A largely flat protein surface offers no deep pocket to fill, so a binder must piece its grip together from backbone hydrogen bonds, nonpolar patches and charges. This site, on a Rieske domain-containing protein from Gemmatimonadaceae, presented all of these along its strands and loops.

Target sequence: MSGADVGTWEPVARVDDVPTDYPLALALVDGRRICLVRVHDEVFAMEDRCPHRDFPLSGGDVVNGCLECPFHGARFDVRTGNCVSGPSEGDAVKVYPVLQVNGVVLLGGSYPVPGARTHDP

Starting minibinder, 65 residues: PPEIFEFRLNFLHDGKPVTIRVRAEVEDGTLEIIDFESNLPPDELPEDYEEIMREFMQEAIERLQ

Co-folded model of the target and the binder:
Amino acid sequence: MSGADVGTWEPVARVDDVPTDYPLALALVDGRRICLVRVHDEVFAMEDRCPHRDFPLSGGDVVNGCLECPFHGARFDVRTGNCVSGPSEGDAVKVYPVLQVNGVVLLGGSYPVPGARTHDP
Amino acid sequence: PPEIFEFRLNFLHDGKPVTIRVRAEVEDGTLEIIDFESNLPPDELPEDYEEIMREFMQEAIERLQ
């Protein structure tokens, strides 16, 4: 098991450019689409994809640390990706590790978190 | 003078959000950790987490260059 292979941090935004009331949507070079959400001074990263029917989440509002899908109103906790209310019970939006340093947001890939078991693809 | 950097790592572990904050002095690529905080007790973090965090911080500094 190669837990030391935790991947490379990619700078994707500045903290000050991430809004608090709605997400900053980004399309990564590798084709992934993500939402960055800022709660106070903490930035979180979620896949820009609602698990229900692949609707984009990036048009939604952020309220009380949750991102609301603009199409069917499911609300997802930005820290965990879990649905906290609405039609996506039991579903979760994929979240990514985020490193913030000196006002810069760096995104981790789909790599395993240090010390955790590795991803199984 | 040496620059003070604050590093914040946010990730999900076993369904729980984990936050780790590190303050470090950085001078000419040399990193000295001043403070380390986590929302979890140290005995709930992986054994090698501090070494891995140091690698993350060094990589991040290089990426910002």

The binder's first strand paired with the target's V98 and Q100, flanked by its second strand and a helix. All structures and outcomes were computed, with nothing measured in a lab. Each design added mutations to the running best, initially the starting binder.

## Design 1

F7->R and L12->F changed the first strand, where F7 had rested on target L99 and V101, and L12 on target T80 and V95. The pair was predicted to be severely detrimental to binding. No reliable pose emerged. Putting a charge against nonpolar side chains was a plausible cause, though L12->F may have contributed.

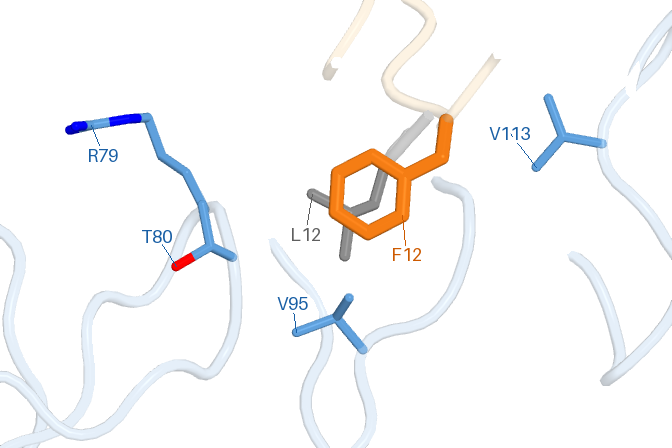
L12->F near target R79, T80, V95 and V113, overlaid on the earlier pose, with the old side chain gray, the new orange and the target blue. Here and below, any dashes link polar atoms that lie close in one sampled model; the discussion ignores those that don't recur across predictions.

## Design 2

P46->L altered a loop residue touching target G115. In the helix, F56->Y changed a ring lying on target V6, W9 and P114, and L64->N a contact with target V101 and V104. The variant was expected to fall short of the running best. Y56 kept only target W9, while L46 and N64 had no stable partners, suggesting that lost nonpolar packing mattered.

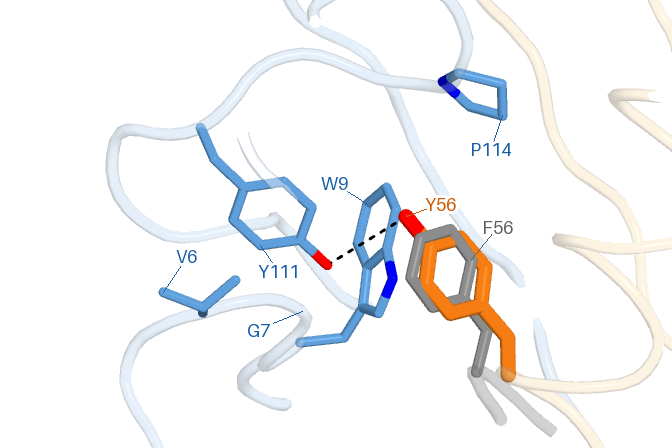
F56->Y near target V6, W9 and P114.

## Design 3

R8->Y replaced a salt bridge partner of target E42, and P46->S removed the proline beside target G115. Predicted binding was worse. Y8 still paired with target Q100, but the salt bridge, the loop contact and binder N10's hydrogen bond to E42 vanished. Which loss mattered, if any, was unclear.

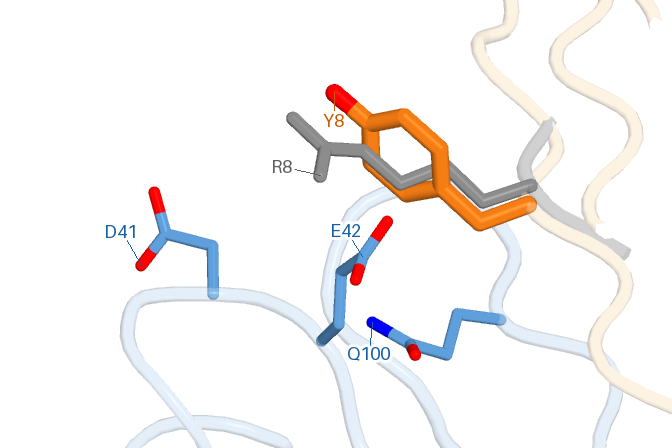
R8->Y near target D41, E42 and Q100.

## Design 4

F7->K and P46->V changed the contacts with target L99 and V101, and with target G115, respectively. The predicted effect was much weaker binding. Again no dependable pose formed with a charge at position 7, probably because shedding water there was costly.

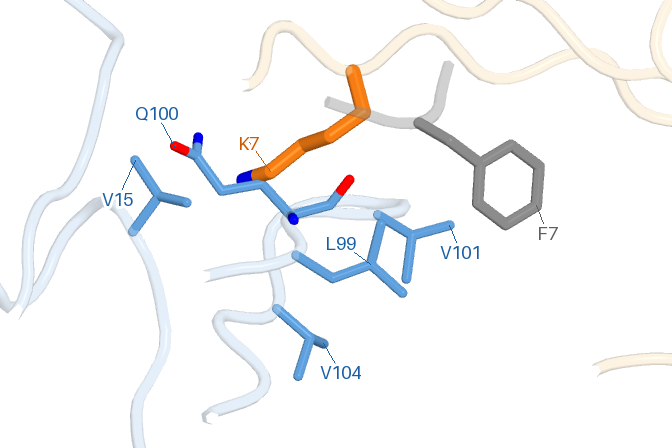
F7->K near target L99, V101 and V104, overlaid on the earlier pose.

## Design 5

R8->I and N10->A removed two first-strand polar groups that had bonded to target E42. Together they were predicted to benefit binding, and this became the running best. Both positions kept their backbone pairing, and A10 still touched target F44. Binder E6 gained backbone bonds to target N102, and binder R21 now bridged target D41 as well as E42. Isoleucine favors strands and may have steadied the pairing, but neither mutation was tested alone.

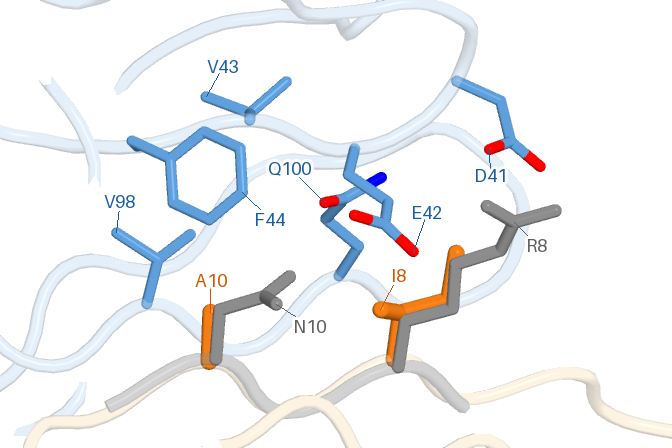
R8->I and N10->A near target E42, F44, V98 and Q100.

## Design 6

R21->A shortened the second-strand arginine bridging target D41 and E42, and L64->A the leucine on target V101 and V104. This variant was expected to fall far below the running best. Neither alanine held a contact, presumably because a methyl group could supply neither charge nor reach.

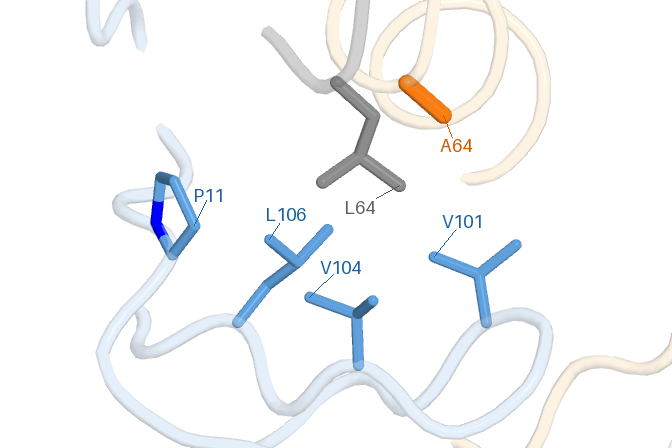
L64->A near target V101, V104 and L106.

## Design 7

F5->H changed a first-strand ring on target V101 and N102, while F56->I replaced the ring on target V6, W9 and P114. Modelled binding was essentially unaffected. H5 hydrogen-bonded to target N102, and I56 retained only target W9. Neither phenylalanine appeared essential.

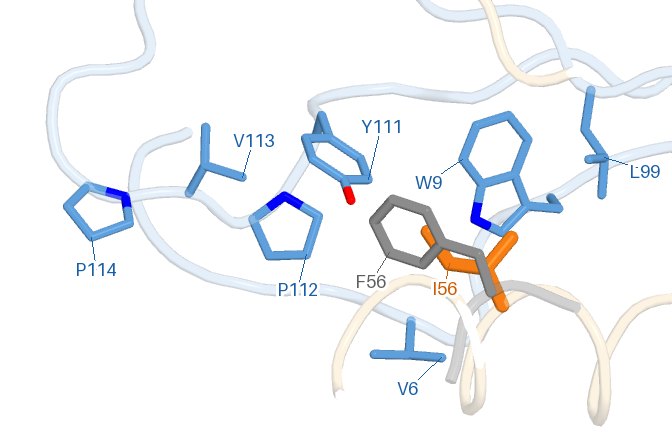
F56->I near target V6, W9 and P114.

## Design 8

E6->A changed a residue bonded through its backbone to target N102, and D14->I a loop residue without lasting target contacts. The computed result was far weaker binding. No trustworthy pose was found, which the old contacts did not explain, since alanine can make the same backbone bonds.

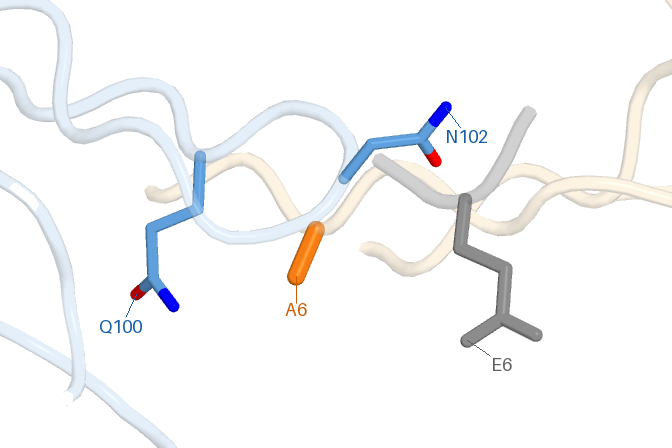
E6->A near target Q100 and N102, overlaid on the earlier pose.

## Design 9

R21->L removed the charge facing target D41 and E42, and F56->Y added a hydroxyl to the ring beside target W9. These were predicted to be strongly detrimental to binding. Y56 packed on target W9 and P112 through P114 and hydrogen-bonded to P112's backbone, but L21 lost contact and binder E6 released target N102. The missing salt bridges probably outweighed the added packing.

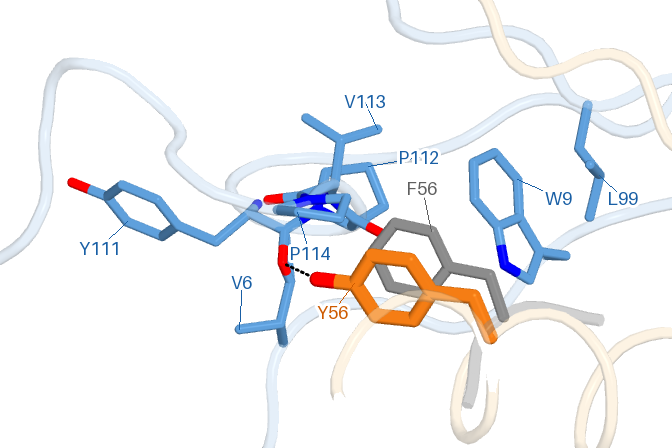
F56->Y near target W9, P112, V113 and P114.

## Design 10

R21->K exchanged the base facing target D41 and E42, E55->D shortened a helix residue grazing target V6, and L64->M changed the contact with target V101 and V104. The variant was expected to trail the running best. K21 and M64 kept those partners, although D55 lost contact and binder E6's bonds to target N102 disappeared. The contacts offered no clear cause.

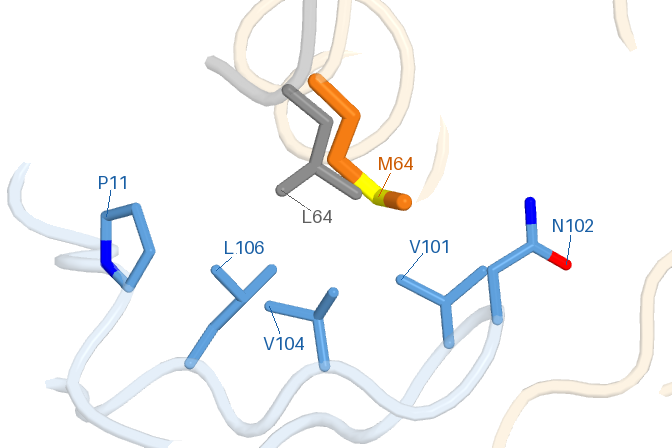
L64->M near target V101, V104 and L106.

## Design 11

R21->Y replaced the arginine at target D41 and E42, while D14->L and D48->V changed loop residues without steady partners. Computed binding was far worse. Y21 only brushed target E42, and the loop residues remained unengaged. Alongside the alanine and leucine variants, this suggested that the acidic pair needed a positive partner.

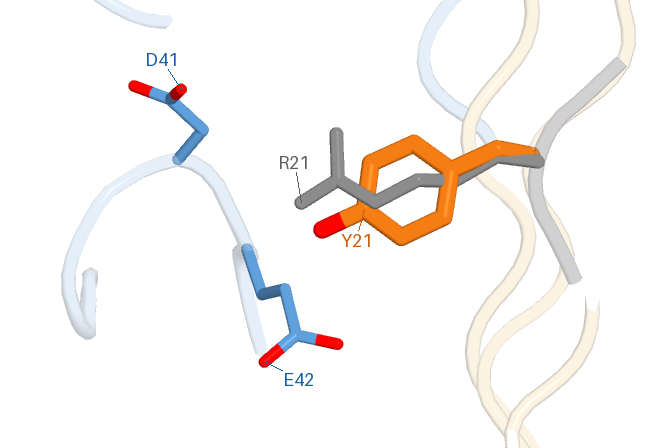
R21->Y near target D41 and E42.

## Design 12

F7->H changed the ring on target L99 and V101, and Y49->V a helix residue with no regular target contact. The expected effect was much weaker binding, and no convincing pose appeared. Histidine, like arginine and lysine, may have been too polar here, although position 7 never changed alone.

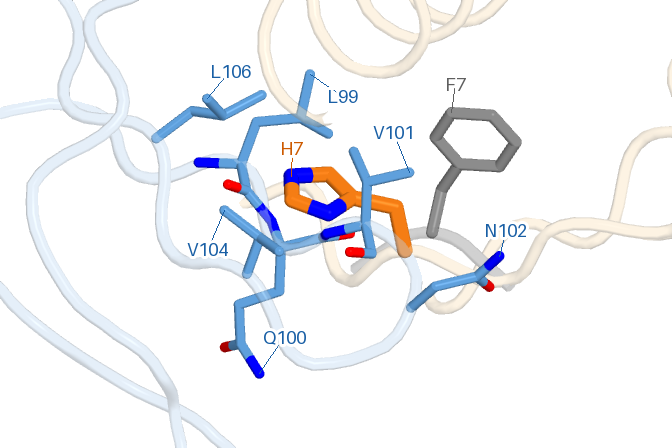
F7->H near target L99, V101 and V104, overlaid on the earlier pose.

## Design 13

I4->V and F5->V trimmed residues near target N102, and P17->L replaced a second-strand proline on target R79 and T80. The combination was predicted to be roughly neutral for binding. V4 lost contact, V5 kept little, and binder E6 and F7 released target N102 and L99, respectively. L17 touched target F44 and R79, and new helix contacts with target L99 and P11 perhaps compensated.

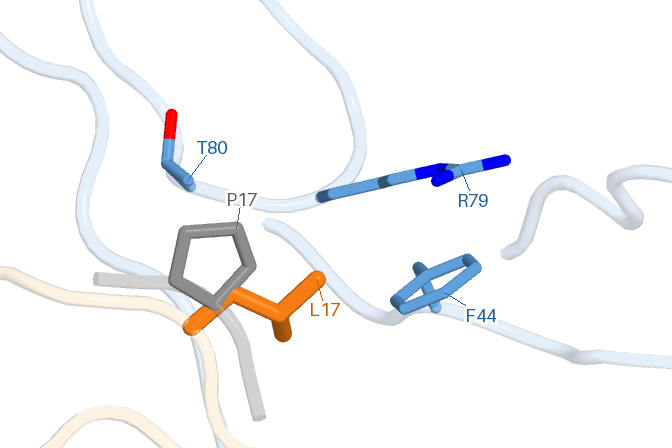
P17->L near target F44, R79 and T80.

## Design 14

E6->D shortened the residue paired with target N102, and E55->R reversed a charge grazing target V6. The variant was expected to surpass the running best and took its place. D6 kept the backbone bonds, R55 merely brushed target G3 and A4, and binder F5 lost its packing. These contacts did not explain the gain, though added positive charge might have suited the acidic surroundings.

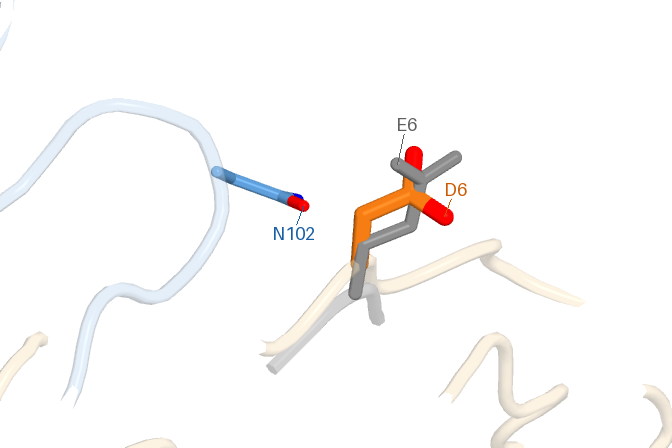
E6->D beside target N102.

## Design 15

I4->F changed a residue with a backbone bond to target N102, L12->K the leucine on target T80 and V95, and E59->R a helix residue skimming target W9. Predicted binding was much worse. F4 lost that bond, R59 touched target G7, and K12 kept its packing while hydrogen-bonding to T80's backbone. Charge beside target V95 may have been costly, but no single cause was established.

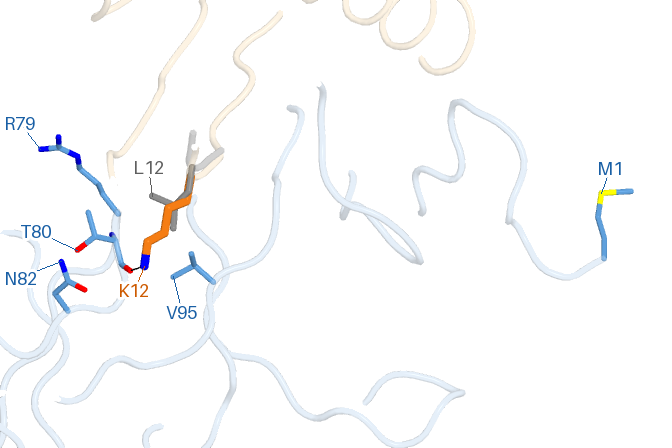
L12->K near target R79, T80 and V95.

## Design 16

L12->D put an acid where leucine had met target T80 and V95, and R63->S shortened a helix residue bonded to target W9's backbone. The predicted effect was weaker binding. S63 preserved that bond, whereas D12 scarcely reached V95, pointing to position 12 as the likelier cause.

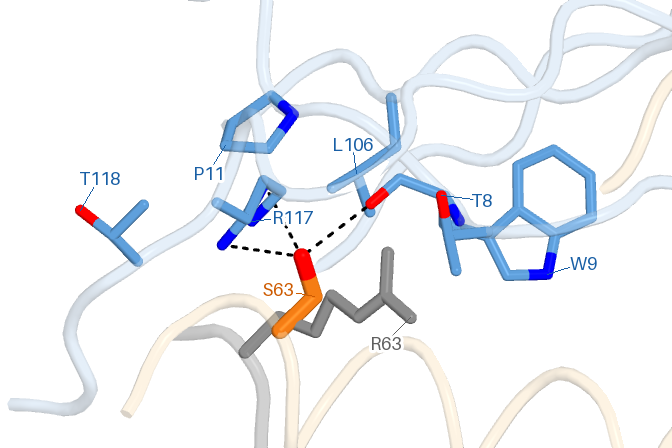
R63->S near target T8, W9 and P11.

## Design 17

P17->S changed the contact with target R79 and T80, F56->S the ring on target V6 and W9, and A60->G a helix residue grazing target L99, V101 and L106. The mutations were predicted to benefit binding and were carried forward. S17 kept target R79, and G60 stayed peripheral. S56 hydrogen-bonded to target W9, and binder E59 packed against it, although binder D6 lost its bonds to target N102. Smaller side chains may have let the helix settle around W9.

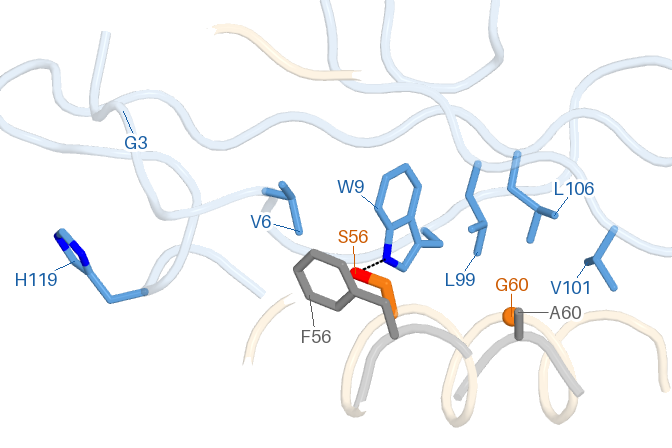
F56->S and A60->G near target W9, L99, V101 and L106.

## Design 18

D6->Y enlarged a residue lightly touching target Q100 through N102. R63->E reversed a charge that now bridged target E10, on a side chain also contacting target W9, P11 and L106. The variant was expected to fall well short of the running best. It had no credible pose, possibly because E63 repelled target E10, though the tyrosine could also have interfered.

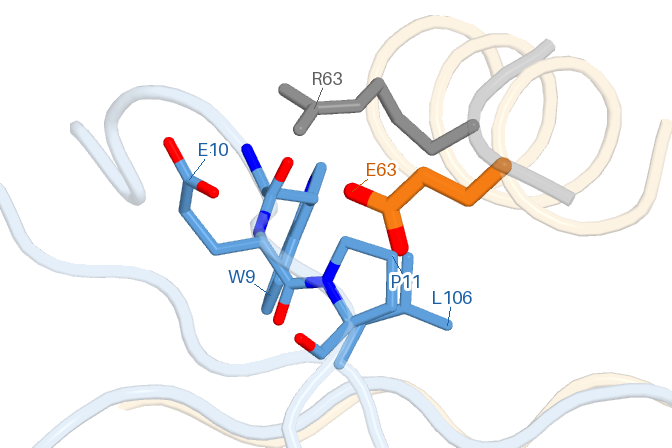
R63->E near target W9, E10, P11 and L106, overlaid on the earlier pose.

## The overall best

Design 17 was the best, with a confidently modelled interface and far better predicted binding than the start. It carried E6->D, R8->I, N10->A, P17->S, E55->R, F56->S and A60->G.

Final sequence: PPEIFDFILAFLHDGKSVTIRVRAEVEDGTLEIIDFESNLPPDELPEDYEEIMRRSMQEGIERLQ

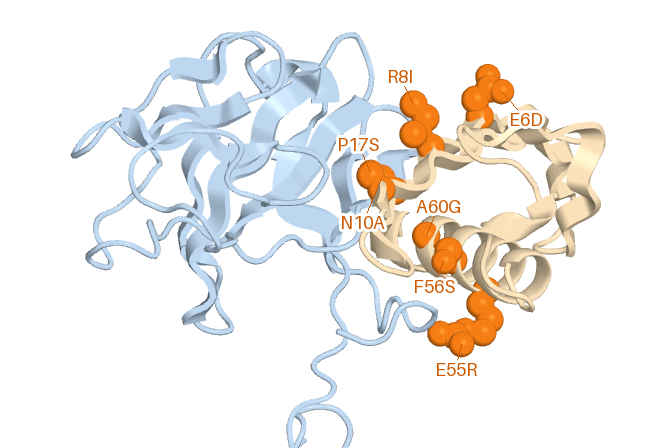
The final complex, with the target pale blue, the binder pale orange and side chains differing from the start as orange spheres.

Because mutations came in groups, individual preferences remained inferences. The predictions favored a binder strand paired with target V98 and Q100, with nonpolar I8 and small A10 at those rungs. Around it they favored hydrophobic side chains: F7 and L9 by target L99, L12 on target T80 and V95, and L64 on target V101 and V104. They also favored binder R21 facing target D41 and E42, and a helix meeting target W9 through S56, E59 and R63, the last also bridging target E10.

Binder positions 5, 17 and 56 tolerated variety. The changes to avoid, on these predictions, were polar residues at 7, charges at 12, neutral residues at 21, an acid at 63 and shorter side chains at 64.